Mutating a minibinder against RanBP2

A mostly helical protein surface that mixes nonpolar side chains with charges of both signs poses a chemical problem: a binder must cover the greasy parts without stranding a charge away from water or beside a like one. Here the surface belongs to a target designated E3 SUMO-protein ligase RanBP2, possibly a single domain of it, and the binder has 79 residues. All structures and outcomes below are computed predictions, and none is measured.

Target sequence: MSAEARIEALNKMMAAHPDDPRPRFGLALEYEKAERWEDAAQTLRDYLARADDEGNAWGRLGVALRHLGRHEEAADAYRRGIEAATRHGHPTMAGEFEDILDDF

Starting binder: MTERERFFEIALRAWEAVVPLLDRLRRELGGPLTEEAKEEIRREAPRALERPVREIGPIDEEVDEVIEAVLDIFEGMRR

Computed backbone of the complex, before any changes:
Amino acid sequence: MSAEARIEALNKMMAAHPDDPRPRFGLALEYEKAERWEDAAQTLRDYLARADDEGNAWGRLGVALRHLGRHEEAADAYRRGIEAATRHGHPTMAGEFEDILDDF
Amino acid sequence: MTERERFFEIALRAWEAVVPLLDRLRRELGGPLTEEAKEEIRREAPRALERPVREIGPIDEEVDEVIEAVLDIFEGMRR
């Protein structure tokens, strides 16, 4: 199945179940695979507005923003990821984001 | 209804079949899905799709491939 068809299916899932943030996360993954970094970043922001993310989506947003050359926004996403990972008991994830920020 | 339209409808029904199973299994486990729990979804979700596929019509993709795509979304969320 083409990436475009999968993206369209995910948009239908979003329309059918607007209170569930999970199809937005799936859409962001499809944009990542397609290297559509602007679309990935926007979709991840929409997901993060609707979900109590444990840090994973913040890290993915940071990656997308780095690909776009938006380094200050990427650093902010990683800091937000540290906060979320720490709050949800994920010290390894938080440490990974800290290591990334240390390369700044 | 075109094959592309049938695919979109079946993909929606696959998502609707997987979500309740996933939510129940996550509650029972109190944490991330195990490989054993994912196998249960792989076994049970196709059964829930038998009637939708019959009513909507055939697609080129196998139902199992659509279910795997849905599971990949949830695995990506957990990291």

Each round compares one binder mutation with the working design, the best variant so far. Residues belong to the binder unless marked as the target's.

Problem 1. Would dropping D23Q from the panel mean missing a better binder?

Solution. No, predicted binding declines. D23, in helix 1, forms a salt bridge with target R22. Glutamine lacks the negative charge, a likely cause, although the variant cannot be placed reliably on the target.

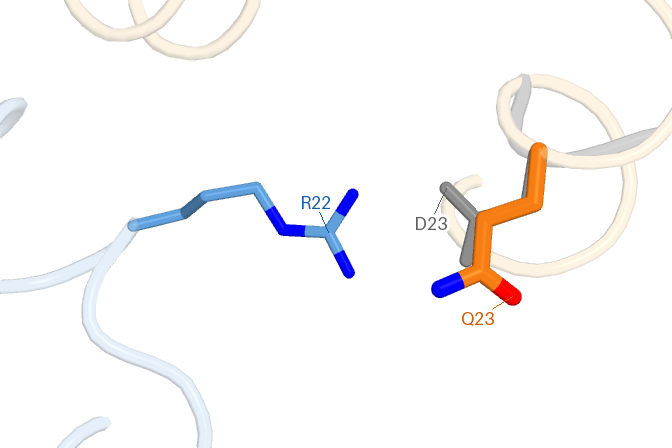
D23Q laid onto the earlier design's pose near target R22, with the old side chain gray, the new one orange and target residues blue. Throughout, dashed lines are the polar contacts of just the one model drawn; the discussion ignores those that don't recur across predictions.

Problem 2. Quick check on A69I: gain, loss or wash?

Solution. A predicted wash. A69, in helix 3, has no lasting contact, whereas isoleucine reaches target R6 and L10. Other contacts shift, with L12 leaving target M13 and A16, so gains and losses may cancel. Alanine stays.

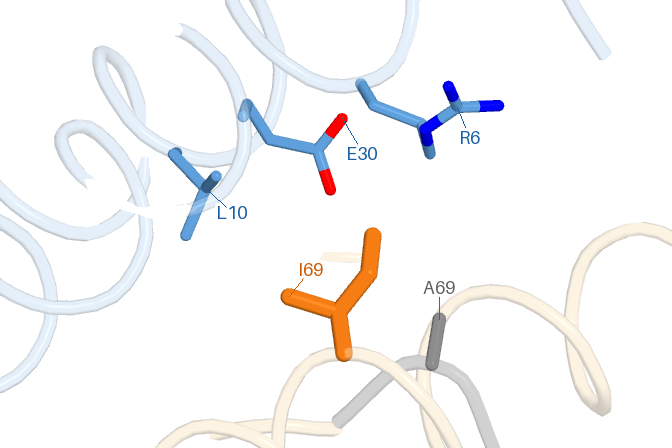
A69I with target R6, L10 and E30.

Problem 3. How does A69E affect the bound state?

Solution. The modelled bound state is destabilised. No dependable arrangement emerges, so contacts cannot say why. Since alanine and isoleucine are both tolerated, the cost may lie in drawing a charge away from water.

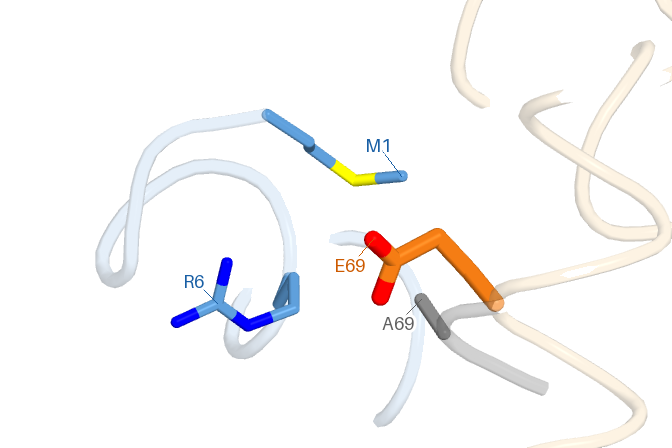
A69E with target M1 and R6.

Problem 4. Sort V19D into a bin: stronger binder, weaker binder or no change?

Solution. Weaker, by prediction. V19, in helix 1, only grazes target R22. Aspartate might seem a natural partner for arginine, but the variant's placement is uncertain. Perhaps the carboxylate sheds water without achieving a good salt bridge.

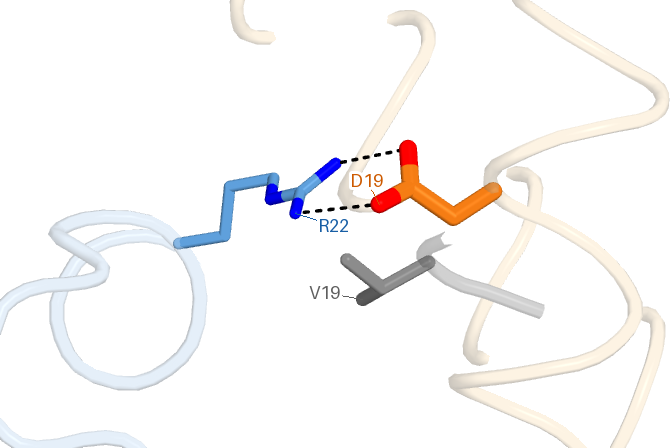
V19D with target R22.

Problem 5. Would leaving out L12S mean missing a better binder?

Solution. No, predicted binding falls sharply. L12, in helix 1, rests against target M13 and A16, while the serine variant finds no convincing position. A short, polar side chain probably cannot cover this nonpolar patch.

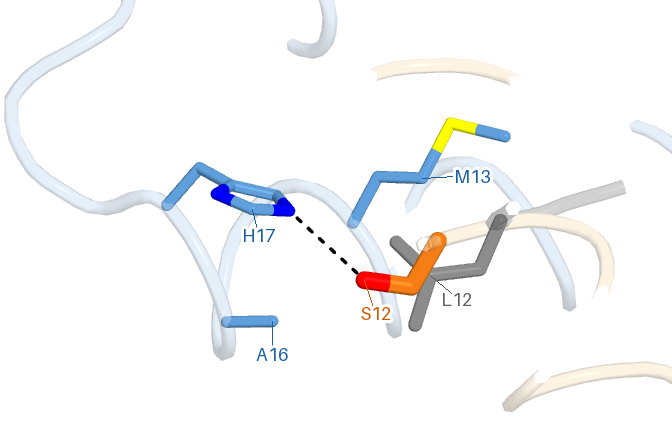
L12S with target M13, A16 and H17.

Problem 6. Is L12F a gain, a loss or a wash?

Solution. A predicted loss, again without a trustworthy complex. Phenylalanine is nonpolar but larger and flatter than leucine. Taken with serine, this suggests that the patch at target M13 and A16 selects for shape as well as greasiness.

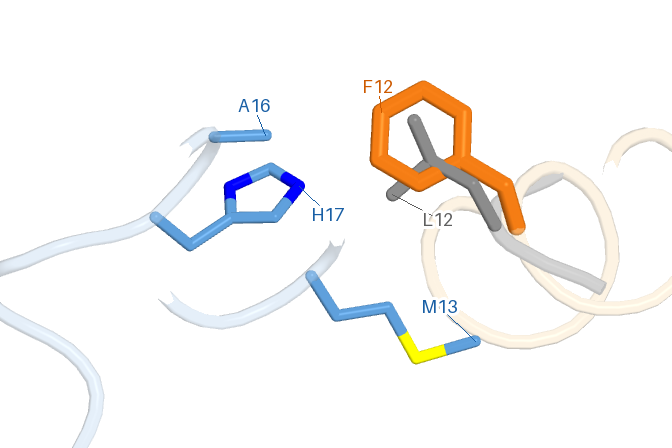
L12F with target M13, A16 and H17.

Problem 7. What does M77A do to the bound state?

Solution. It greatly stabilises the modelled complex and enters the working design. In helix 3, alanine keeps methionine's contacts with target R22, F25 and Y47, though not its backbone hydrogen bond to target N56. Meanwhile F7 reaches target R6 and A9, and E61 hydrogen-bonds to the backbone of target M1. The smaller residue may let this particular design seat better.

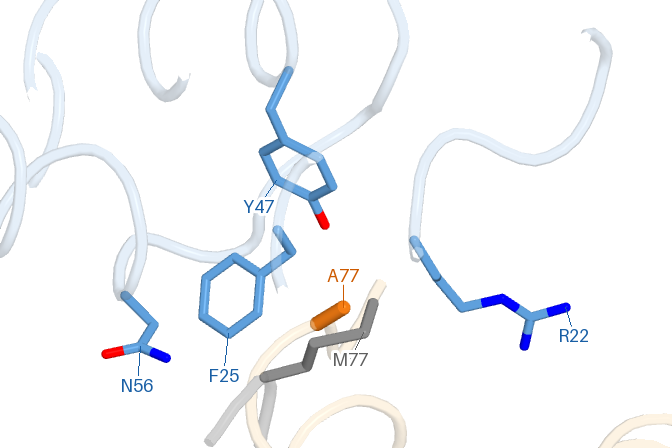
M77A with target R22, F25, Y47 and N56.

Problem 8. Where does F8A belong: stronger, weaker or unchanged?

Solution. Much stronger in prediction, and it is carried forward. F8, in helix 1, spans target A5, E8, A9 and K12, while alanine touches only target E8 and A9. Binder E9 now forms a salt bridge with target K12, and F7 meets target A5, so the ring may have been obstructing its neighbours.

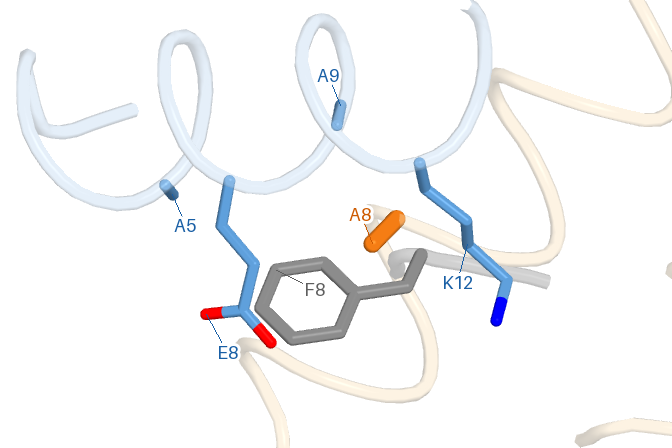
F8A with target A5, E8, A9 and K12.

Problem 9. Would discarding I73D mean missing a better binder?

Solution. No, computed binding drops steeply. I73, in helix 3, lies against target R22 and G26. With aspartate the binder docks differently, putting this residue by target K12, M13 and A16. The original seat probably needs a nonpolar side chain.

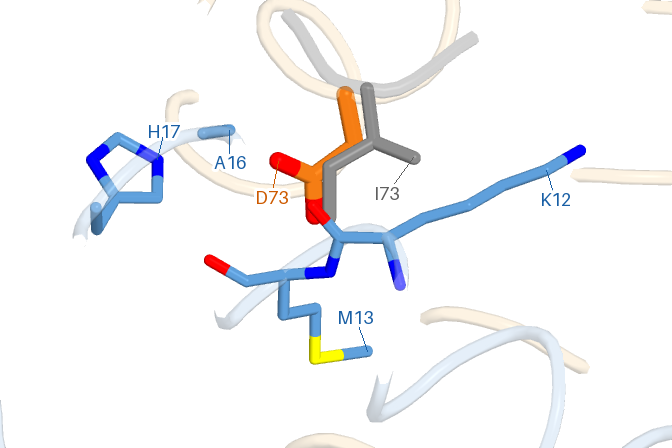
I73D with target K12, M13, A16 and H17, the old binder laid onto the new pose.

Problem 10. Quick check on A8Y: gain, loss or wash?

Solution. A predicted loss. Tyrosine regains phenylalanine's contacts with target A5 and K12, but R4 loses its salt bridge to target E8. Both rings fare worse than alanine, which points to crowding.

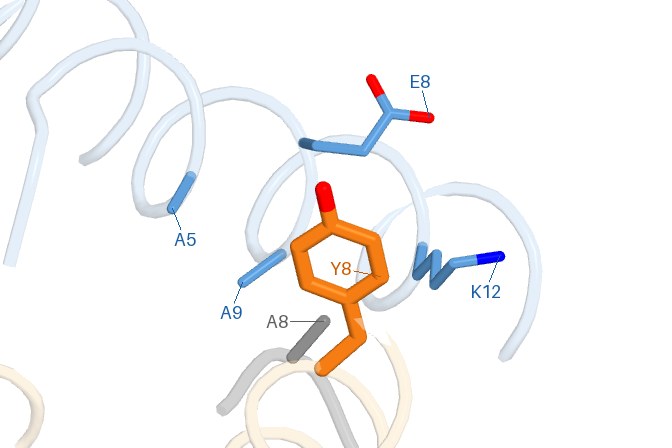
A8Y with target A5, E8, A9 and K12.

Problem 11. How would you characterise the impact of A77M on the bound state?

Solution. Predicted stability is about the same, so alanine stays. Methionine still meets target R22, F25 and Y47, while R79 loses backbone hydrogen bonds to target G55 and N56. Alanine's large advantage in round 7 may depend on context, since position 8 has changed in between.

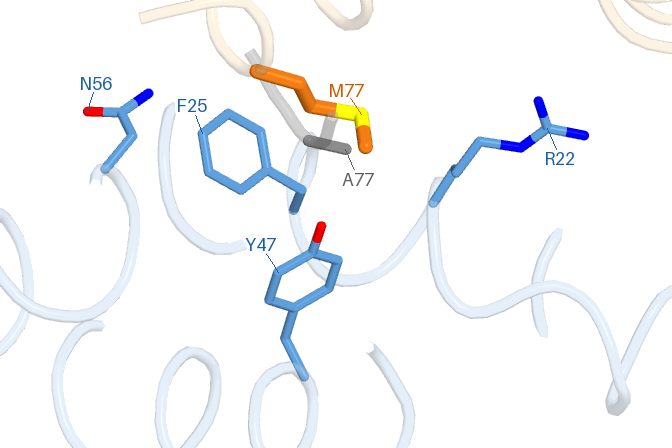
A77M with target R22, F25, Y47 and N56.

Problem 12. Which bin fits F7G: stronger, weaker or unchanged?

Solution. A weaker predicted binder. F7, in helix 1, covers target M1, A5, R6 and A9, whereas glycine merely brushes target M1. Lost packing probably matters, and glycine may also loosen the helix.

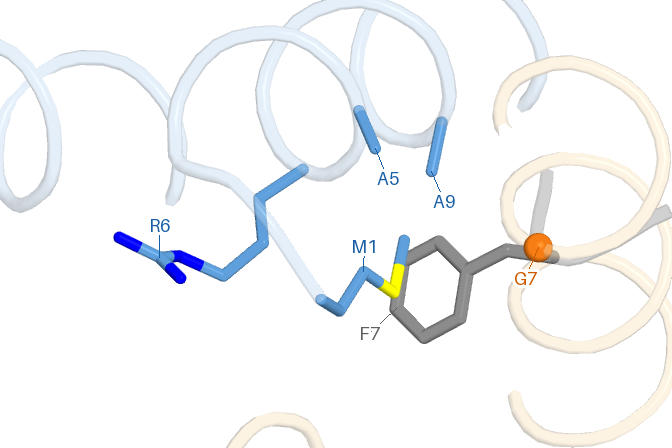
F7G with target M1, A5, R6 and A9.

Problem 13. Would dropping A77L mean missing a better binder?

Solution. No, binding is expected to decline. Leucine retains the contacts with target R22, F25 and Y47, but I73 leaves target R22 and R79 loses its backbone bonds. Methionine shows the same losses without the penalty, so contacts do not explain the difference. Leucine's branched shape may be harder to accommodate.

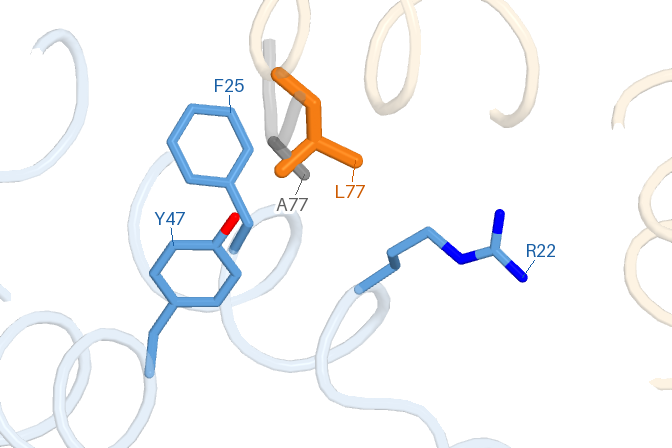
A77L with target R22, F25 and Y47.

Problem 14. Is R4V a gain, a loss or a wash?

Solution. A computed wash, so arginine stays. Valine preserves this helix 1 position's packing against target A5 and E8 but forfeits the salt bridge to the latter, which apparently contributes little on balance.

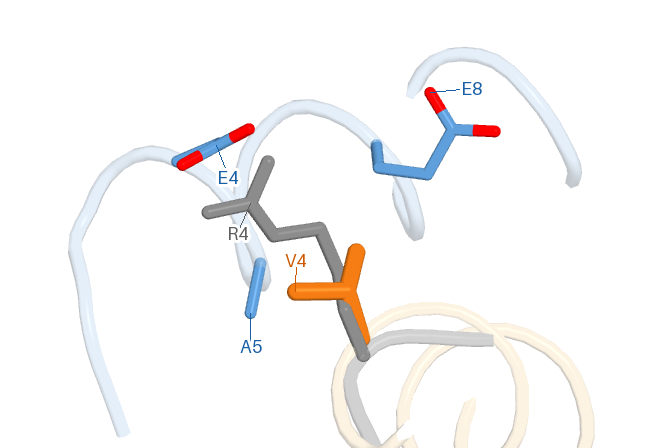
R4V with target E4, A5 and E8.

Problem 15. How does R79K affect the bound state?

Solution. Modelled stability is essentially unaltered, and arginine is retained. At the binder's tail, both residues touch target M93 and make backbone-to-backbone hydrogen bonds with target G55 and N56. Lysine adds one with target E54. Such bonds need no particular side chain, which may explain the tolerance.

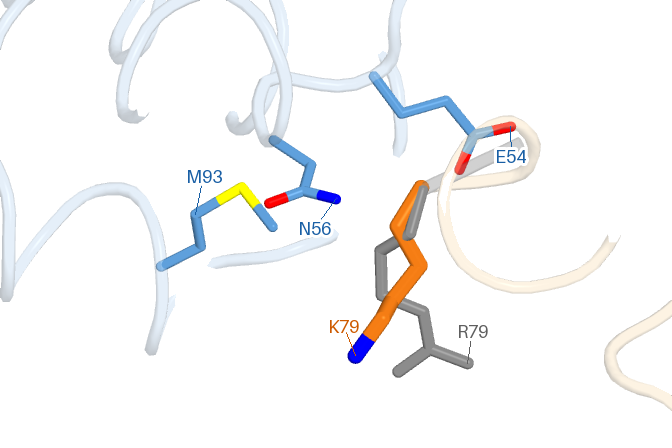
R79K with target E54, N56 and M93.

Problem 16. Sort E16K: stronger, weaker or unchanged?

Solution. Far weaker, by prediction. E16, in helix 1, hydrogen-bonds to target H17, while lysine finds no steady partner. The salt bridge from E9 to target K12 also disappears. The histidine seems to want a hydrogen-bond acceptor, which charged lysine cannot supply.

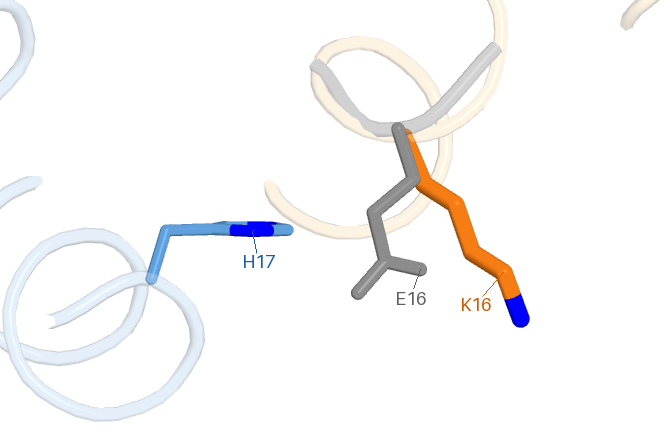
E16K with target H17.

Problem 17. Would omitting W15I mean missing a better binder?

Solution. No, predicted binding is much poorer. W15, in helix 1, stretches across target M13, R22 and P23, and isoleucine reaches only the methionine. The broad ring probably bridges surfaces that a compact side chain cannot.

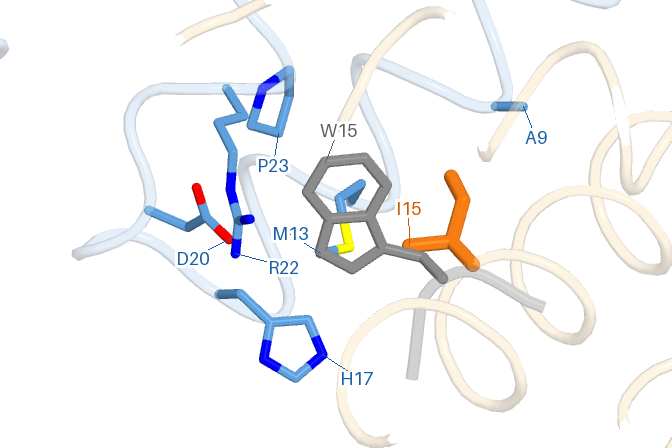
W15I with target A9, M13, H17, D20, R22 and P23.

Problem 18. Quick check on A8D: gain, loss or wash?

Solution. A large predicted loss. Aspartate gives up alanine's contact with target A9 and puts a negative charge beside target E8. Repulsion is the likely cause, so charge appears to matter here alongside size.

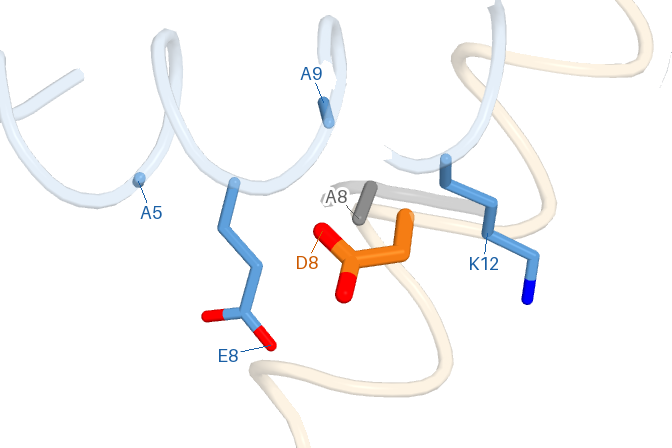
A8D with target A5, E8, A9 and K12.

Problem 19. What does R78S do to the bound state?

Solution. It stabilises the modelled complex and is kept. R78, in helix 3, forms a salt bridge with target E54, which serine hardly reaches. However, R79 gains a backbone-to-backbone hydrogen bond with that glutamate, and E3 meets target M1. The shorter residue may help the tail settle, though the same bond brought no clear benefit in round 15.

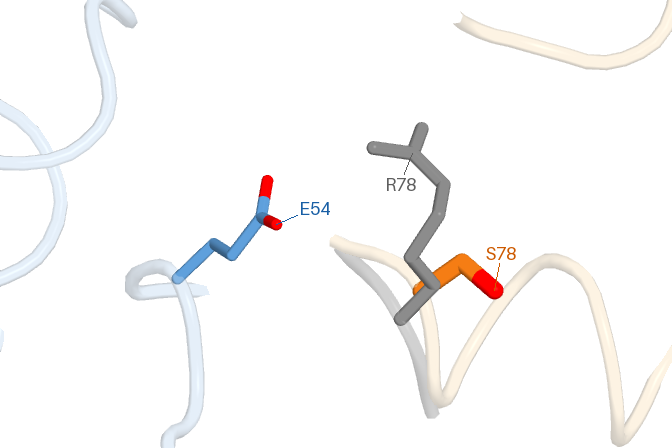
R78S with target E54.

The best design in the series carries F8A+M77A+R78S and is predicted to bind far better than the start, with a confidently modelled interface.

Final binder: MTERERFAEIALRAWEAVVPLLDRLRRELGGPLTEEAKEEIRREAPRALERPVREIGPIDEEVDEVIEAVLDIFEGASR

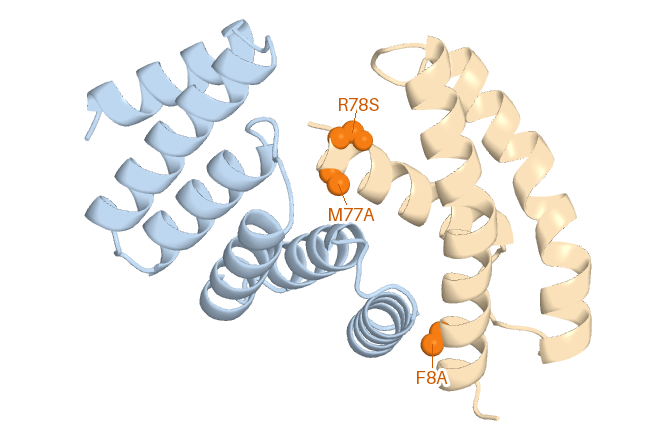
The final complex, with the target pale blue, the binder pale orange and the side chains of F8A+M77A+R78S as orange spheres.

The predictions favour a nonpolar core: aromatic F7 over the start of the target chain, leucine at 12 against target M13 and A16, broad W15 reaching target R22 and P23, and I73 beside target R22 and G26. Around it they favour two acids, E16 for target H17 and D23 for target R22. Small residues do well elsewhere, with alanine at 8, serine at 78 and alanine at 77, where methionine is comparable once position 8 is alanine. Positions 4, 69 and 79 tolerate valine, isoleucine and lysine respectively. The predictions advise against acids at 8, 19, 69 and 73, aromatic rings at 8 and 12, leucine at 77, removing the negative charge at 16 or 23, and shrinking 7, 12 or 15.